A surface built from β-strands poses a mixed chemical problem: charged side chains lie beside aromatic and aliphatic ones, and a binder must cover the greasy parts without leaving a charge or a backbone amide unpartnered. Here an antibody Fv faces such a site on a BppU N-terminal domain-containing protein.

Target sequence: MDSLRYVIGERKYVRLFVYSYKNEPFYVRAAEYELLNPAGEIETSGTCDVTAVENGTNILVLVEPKLEGTYTLKIDYDIGEEHLKKSVEIEVVADD

Starting Fv: VH: QVQLQESGPGLVKPSQTLSLSCTVSGGSISDSNDQWSWIRQYPGKGLEWIGYIHGRGNTDYNPSLKSRITISQHTSENQFSLKLNSVTVADTAVYYCAREDIETGTDFALDIWGQGTMVTVSS VL: QSVLTQPPSASGSPGQSVTISCTGTSSDDELLDNVSWYQHHPGKAPKLIISEVSKRPSGVPDRFSGSKSGNTASLTVSGLQAEDEAEYYCSSFDPKITFVFGGGTKLTVL

Here is the predicted structure of the unmutated complex.
Amino acid sequence: MDSLRYVIGERKYVRLFVYSYKNEPFYVRAAEYELLNPAGEIETSGTCDVTAVENGTNILVLVEPKLEGTYTLKIDYDIGEEHLKKSVEIEVVADD
Amino acid sequence: QVQLQESGPGLVKPSQTLSLSCTVSGGSISDSNDQWSWIRQYPGKGLEWIGYIHGRGNTDYNPSLKSRITISQHTSENQFSLKLNSVTVADTAVYYCAREDIETGTDFALDIWGQGTMVTVSS
Amino acid sequence: QSVLTQPPSASGSPGQSVTISCTGTSSDDELLDNVSWYQHHPGKAPKLIISEVSKRPSGVPDRFSGSKSGNTASLTVSGLQAEDEAEYYCSSFDPKITFVFGGGTKLTVL
Repeated sequence: MDSLRYVIGERKYVRLFVYSYKNEPFYVRAAEYELLNPAGEIETSGTCDVTAVENGTNILVLVEPKLEGTYTLKIDYDIGEEHLKKSVEIEVVADD
Repeated sequence: QVQLQESGPGLVKPSQTLSLSCTVSGGSISDSNDQWSWIRQYPGKGLEWIGYIHGRGNTDYNPSLKSRITISQHTSENQFSLKLNSVTVADTAVYYCAREDIETGTDFALDIWGQGTMVTVSS
Repeated sequence: QSVLTQPPSASGSPGQSVTISCTGTSSDDELLDNVSWYQHHPGKAPKLIISEVSKRPSGVPDRFSGSKSGNTASLTVSGLQAEDEAEYYCSSFDPKITFVFGGGTKLTVL
């Protein structure tokens, strides 16, 4: 499981690059996200920014966590008929 | 340790196609965690990102140049290339190749660059 | 044409500190949330010295530091040395273009 680090007050893009290992053209038709706070509640959600290319796609989510602790960023995206999911753990620490 | 080196002609006539290659050593151009960019620096001005090719062959281009650009991967030579069509004197610049590590994350930096190659567009 | 604005020059004496700014437009303050800084000596490869606003890559001296406040990112070079004389570029990610660069700042060590 990938774990990313934020300092409270930061606002940064999370990039997920998805590609076809079959080297075939595809598009991400839709990408949605939910950012779950340490209590498991949705803090933000919405449509991801998507930069589509021939055989791959950058899926981008601008994340600004409001609390310290462990967040979960859930990304749901569609490639063709498939509905795919990615979860990213984010550790938010105090500003020194 | 990964190193990058640009090569190509230093002089190109207007309306021709500029062709450059970037040779990668100490790593593989096909690594799925890497993107390989072209960047240029105008005389007396700043830097402009041209485009990239992912280790798996995917490309993306600066919208201002997209209609004239092709970036290609040449896996057997461990190289990637830039072709820029229909050049004018405004395309005179130092051209750099560079690497970005694109593992899932928040870092958007070009961590390894070549030394650059000067291209002059002149009659 | 640059959406990131840097002063064209900066200077300082050996041992002193210099701060170089990188300012976005007021409507693009998220552009500075993932700022990188590059050092470029003419004739050599550009070198990444700061990423993610304030992170130093391995091998970069701690006298280079980065910060952000509002719509302005800053690179501070403390303990100036002669080899710090170079061009410095800020850069960020723009979802529409991928990478944008500032116009560059020529740092002179007096």

Every structure and outcome here is a model's prediction, and none comes from experiment. Binder residues carry HC or LC for the heavy or light chain, and residues without a prefix belong to the target. Numbering is sequential along each chain and follows no antibody scheme. The starting Fv is the current lead until a mutant displaces it.

Binding with HC R56→L, HC D60→E and HC F108→W is predicted to worsen sharply. In the lead, HC R56 rests on Y19, HC D60 on V53, and HC F108 against Y13, R15 and L60. The mutant cannot be placed reliably on the target, so there are no new contacts to compare and no single replacement to blame.

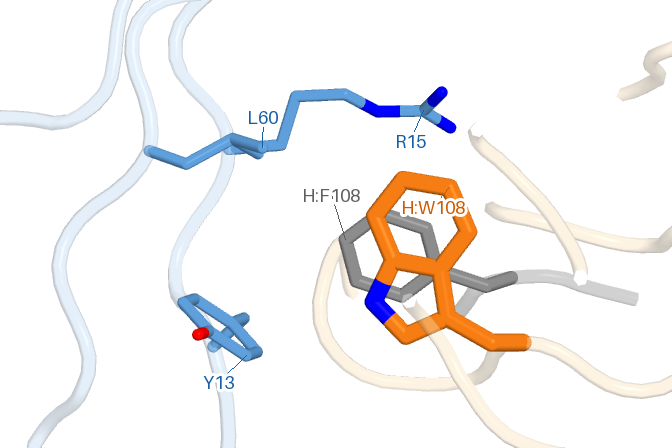
HC F108→W, with the old side chain in gray, the new one in orange, and target Y13, R15 and L60 in blue. Here and below, any dashes link polar atoms that lie close in one sampled model; the text counts only contacts that most of the models share.

Pairing HC G105→L with LC D33→A likely makes a tighter binder. HC L105 keeps the glycine's backbone hydrogen bond to R15 and adds a side chain that reaches the hydrophobic L4, V14 and V88. LC A33 gives up a salt bridge to R11 and lies against K12 and Y13, while LC E30 now pairs with R11 and LC N34 bonds to the Y13 backbone. Burying more hydrophobic surface is a plausible cause, though the two replacements are not tested apart. This mutant becomes the current lead.

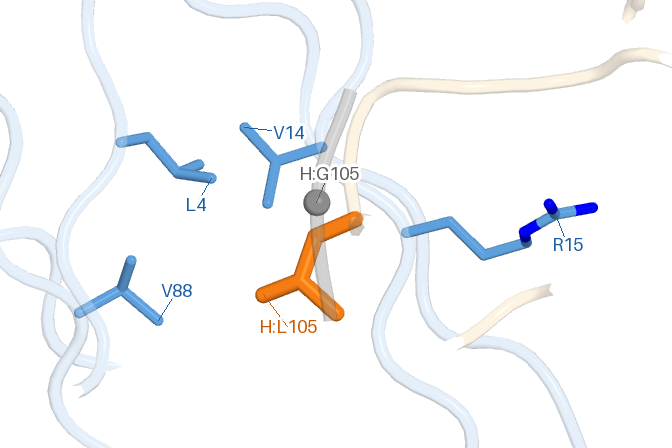
HC G105→L with target L4, V14, R15 and V88.

Carrying HC H54→Y, LC E52→I and LC P95→D, the binder is expected to attach far less firmly. In the lead, HC H54 touches F17, LC E52 pairs with K12, and LC P95 meets Y13, D49 and L60. No dependable complex emerges, so we can only infer that removing a salt bridge and putting an acid near D49 may both hurt.

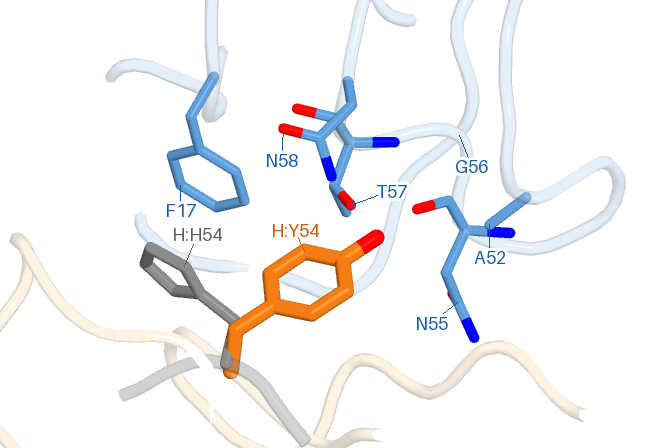
HC H54→Y laid onto the earlier design's pose, with target residues including F17, N55 and N58.

Should the binder carry HC H54→F and LC D29→Q, its predicted affinity falls. Phenylalanine still contacts F17, but the neutral glutamine loses the salt bridge to R11 and finds no lasting partner. The backbone of HC D107 also loses its hydrogen bond to R15. The missing charge pair is a natural suspect, yet the ring swap may contribute.

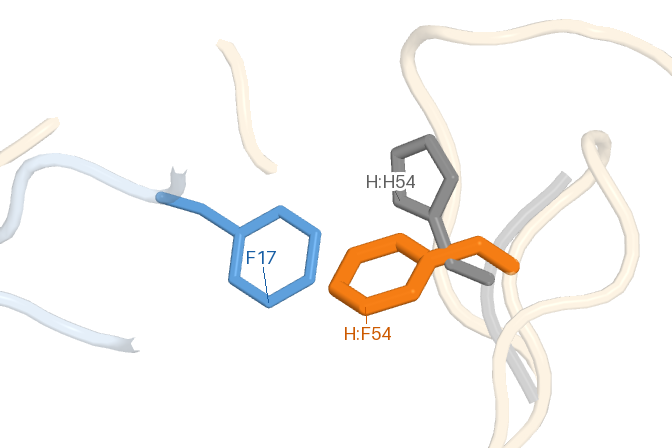
HC H54→F beside target F17, with the old binder laid onto the new pose.

After HC F108→Y and LC E52→D, the modelled binder holds on more loosely than the current lead. The shorter acid still pairs with K12. Tyrosine keeps Y13 and R15 but loses L60, and LC P95 parts from D49 and L60. Perhaps the added hydroxyl fits this partly hydrophobic spot poorly, although either replacement could be responsible.

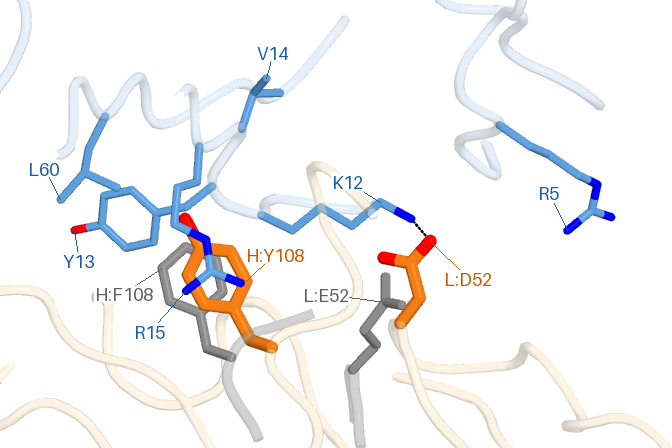
HC F108→Y and LC E52→D with target residues including K12, Y13, R15 and L60.

Binding with LC E52→W alone is computed to worsen. The indole spreads over L4, Y6 and K12, and the residue makes hydrogen bonds with K12 and Y13. However, the salt bridge disappears, the binder shifts, and HC L105 leaves V14. The extra contact apparently does not repay that disturbance.

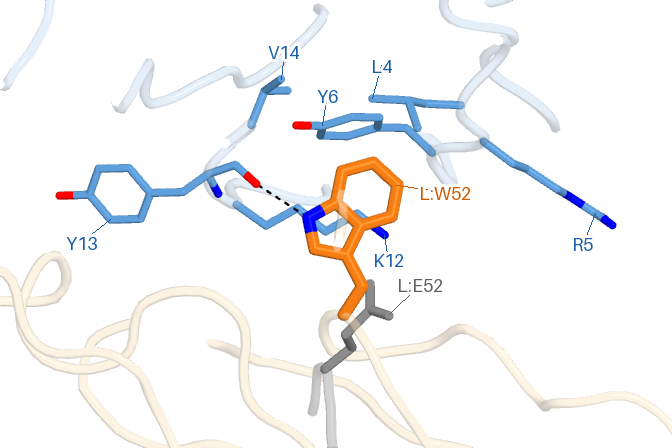
LC E52→W with target residues including L4, Y6, K12 and Y13.

Together, HC Y52→R, LC N34→D and LC P95→V are predicted to make a much looser binder. In the lead, HC Y52 hydrogen-bonds to target N58, LC N34 bonds to the Y13 backbone, and LC P95 sits against Y13, D49 and L60. The mutant has no trustworthy bound structure, which leaves the cause open.

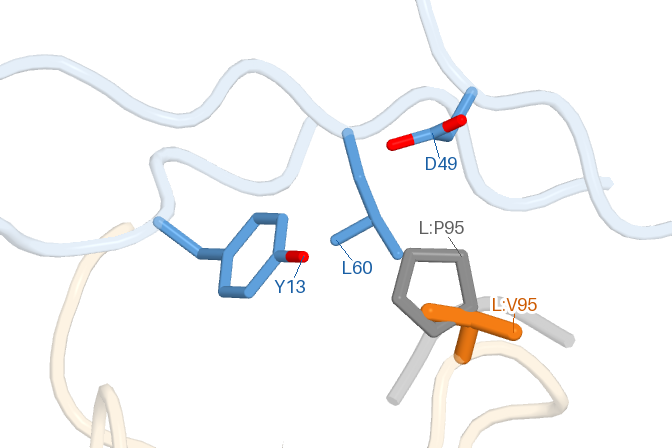
LC P95→V with target Y13, D49 and L60.

Carrying HC N58→P, HC L110→F and LC F99→Y, the binder is expected to attach far more firmly. Where HC N58 touches only N55, proline also lies against the rings of F17 and Y19. LC F99 has no stable contact, whereas tyrosine hydrogen-bonds to R15. Neither residue at HC 110 engages the target steadily, so any effect there is probably indirect. The new packing and polar bond may both help, evidently outweighing the loss of the bond from HC Y52 to target N58. All three replacements enter the current lead.

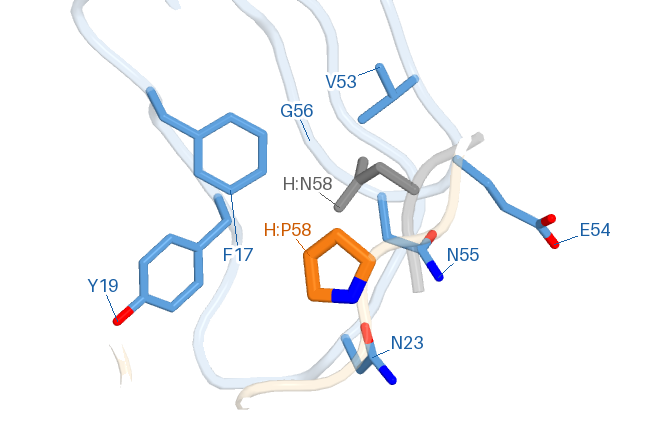
HC N58→P with target residues including F17, Y19 and N55.

Should the binder carry LC E30→L, its computed affinity holds about steady. The glutamate pairs with R11, hydrogen-bonds to Y13 and touches L62, and leucine keeps none of this. New packing of LC V53 on K12 and LC F93 on Y13 may compensate, or the polar contacts may be worth little in competition with water. The current lead keeps its glutamate.

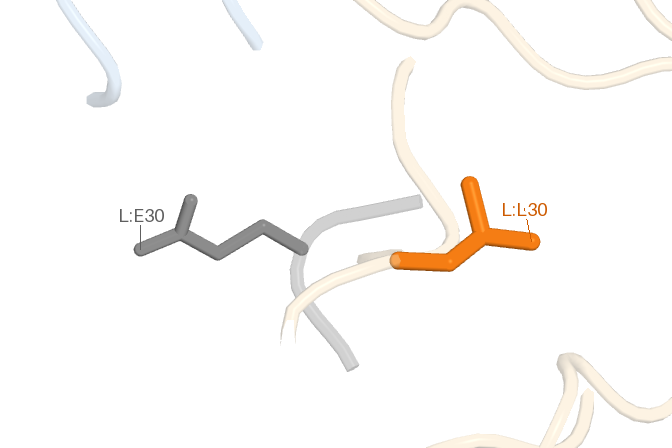
LC E30→L, with the old binder laid onto the new pose and no target residue near enough to draw.

After HC F108→L, LC E30→Y and LC F93→L, the binder is predicted to hold on much more loosely. HC L108 reaches only R15, abandoning Y13 and L60. LC Y30 retains just a contact with Y13, while LC L93 touches Y13 and L60. Since LC 30 tolerates leucine, suspicion leans toward the lost phenylalanine rings, though this mutant cannot settle the matter.

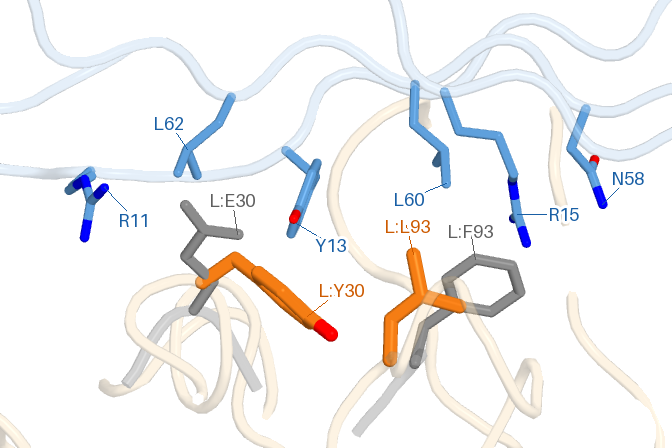
LC E30→Y and LC F93→L with target residues including R11, Y13, L60 and L62.

Binding with LC N34→E worsens in the prediction. Asparagine fits against K12 and Y13 and hydrogen-bonds to the Y13 backbone. Glutamate makes no persistent contact, and nearby LC E30 loses its polar links to R11 and Y13. The site seems to suit a short, neutral amide, which can donate a hydrogen bond as a carboxylate cannot.

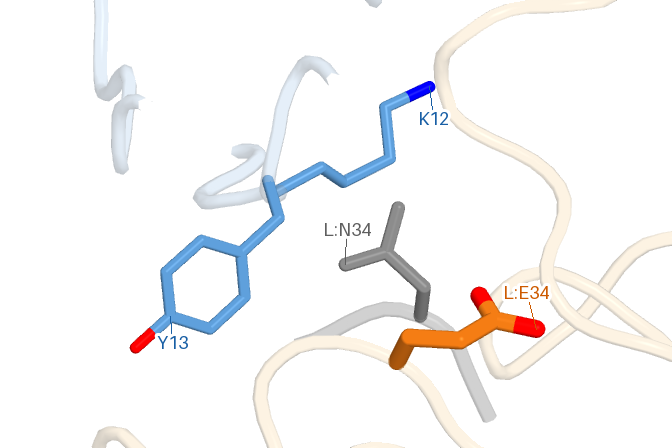
LC N34→E with target K12 and Y13.

LC D94→G is predicted to make a tighter binder than the current lead. The aspartate has no steady partner, and glycine merely grazes L60. Next door, LC P95 trades L60 for D49, while HC D107 loses its backbone bond to R15. These contacts do not explain the gain, which might come from a freer loop backbone or the removal of an unpaired charge. The glycine is carried forward.

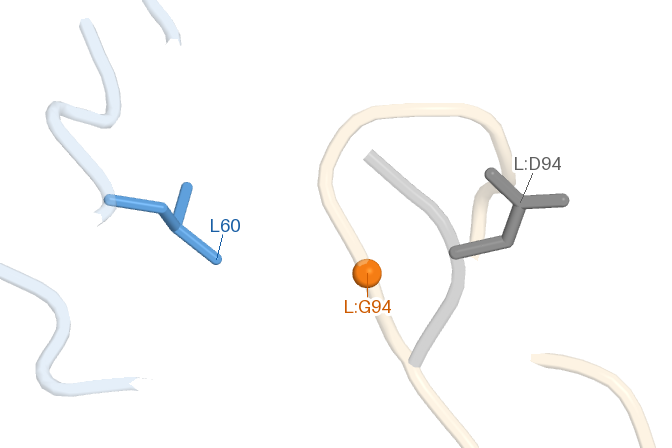
LC D94→G with target L60.

Carrying HC R56→G, the binder is expected to attach about as firmly as before. Arginine lies against Y19, which glycine only brushes, and HC T106 leaves Y6. The arginine's contact seems dispensable, perhaps because HC H54 and HC P58 also cover Y19. The current lead is unchanged.

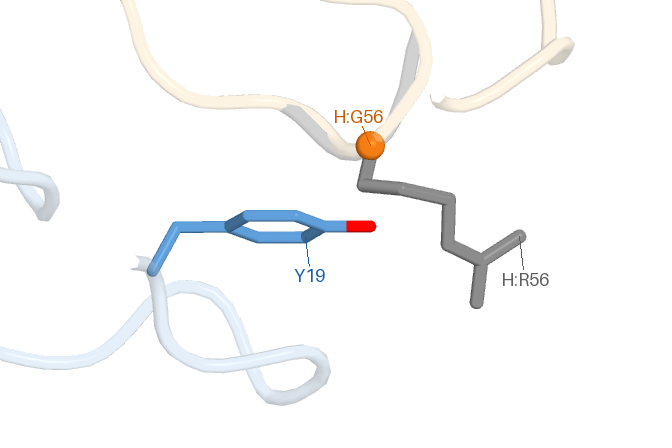
HC R56→G with target Y19.

Should the binder carry HC F108→E, its predicted affinity falls steeply. An acid might seem a good match for R15, but glutamate hardly reaches it and loses Y13 and L60 altogether. In the lead, R15 already pairs with HC E100, so a second acid probably offers little in exchange for the ring's packing.

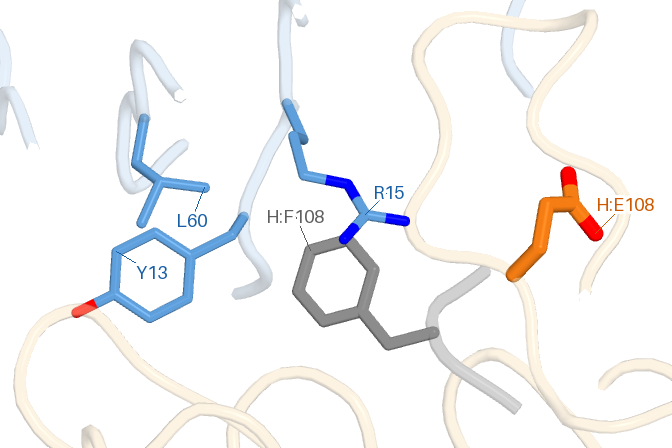
HC F108→E with target Y13, R15 and L60.

After LC N34→R and LC Y99→D, the modelled binder holds on far more loosely. The old residues hydrogen-bond to the Y13 backbone and to R15, respectively, and the mutant finds no convincing placement. A long cation near K12 and the loss of tyrosine's reach are both plausible liabilities.

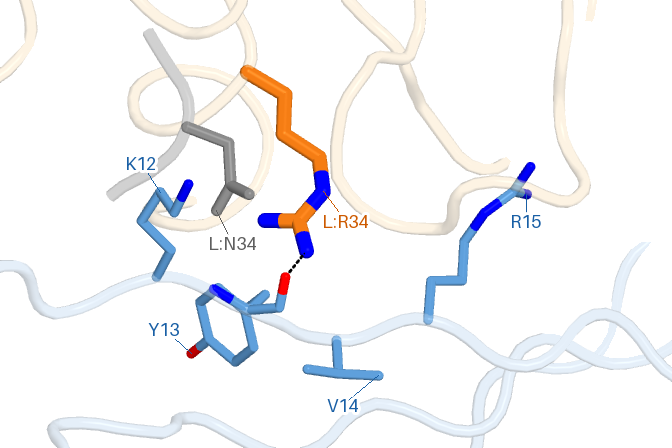
LC N34→R with target K12, Y13, V14 and R15.

Binding with HC F108→W, now on its own, is predicted to worsen greatly. Tryptophan keeps Y13, R15 and L60 and even adds V14, so the contacts do not account for the result. The larger ring may fit only with strain. This replacement could have been enough to sink the first mutant.

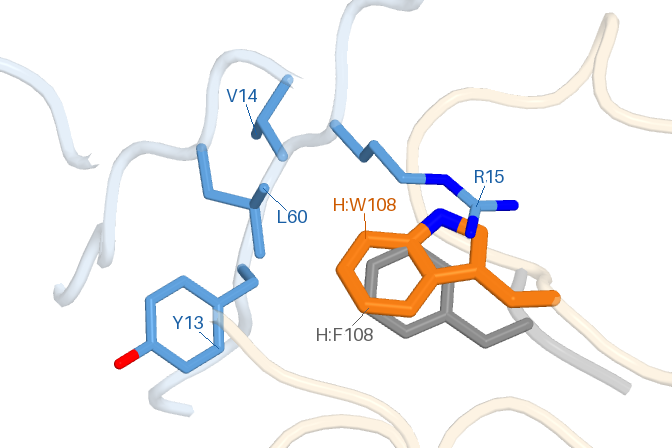
HC F108→W with target Y13, V14, R15 and L60.

HC H54→M is expected to make a looser binder. Methionine touches F17 and Y19 just as histidine does, while elsewhere HC N33 gains a hydrogen bond to Y19 and HC T106 leaves Y6. The contacts give no clear reason. A preference for histidine's compact, polar ring would fit this result and the earlier mutants containing tyrosine or phenylalanine here.

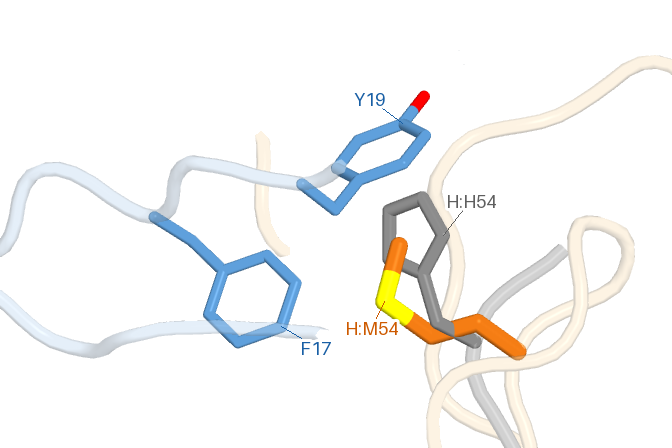
HC H54→M with target F17 and Y19.

The best design overall combines HC N58→P, HC G105→L, HC L110→F, LC D33→A, LC D94→G and LC F99→Y. It is predicted to bind far better than the starting Fv, and its interface is modelled with confidence.

Final Fv: VH: QVQLQESGPGLVKPSQTLSLSCTVSGGSISDSNDQWSWIRQYPGKGLEWIGYIHGRGPTDYNPSLKSRITISQHTSENQFSLKLNSVTVADTAVYYCAREDIETLTDFAFDIWGQGTMVTVSS VL: QSVLTQPPSASGSPGQSVTISCTGTSSDDELLANVSWYQHHPGKAPKLIISEVSKRPSGVPDRFSGSKSGNTASLTVSGLQAEDEAEYYCSSFGPKITYVFGGGTKLTVL

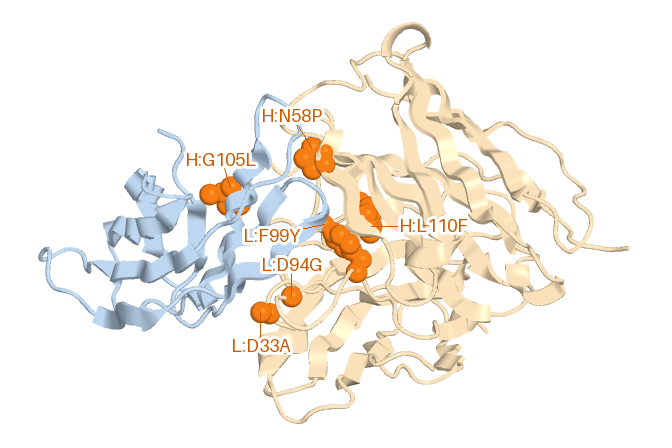
The final complex, with the target in pale blue, the binder in pale orange, and side chains that differ from the start as orange spheres.

The predictions favor a binder centered on the target strand from K12 to R15. Phenylalanine at HC 108 spans Y13, R15 and L60, and every mutant that replaces it fares worse. Asparagine at LC 34 bonds to the strand's backbone, while HC E100 and LC Y99 give R15 polar partners. On the flanks, the favored designs put leucine at HC 105 against L4, V14 and V88, and proline at HC 58 alongside HC H54 on F17 and Y19, though the leucine, proline and tyrosine are only ever introduced with other replacements. These designs also keep acids at LC 29 and LC 52 facing R11 and K12, and small, neutral residues at LC 33 and LC 94. HC 56 and LC 30 appear more forgiving. The predictions argue against extra bulk or charge at HC 108, charged residues at LC 34, replacing HC H54, and trading the LC 52 salt bridge for a large hydrophobic side chain.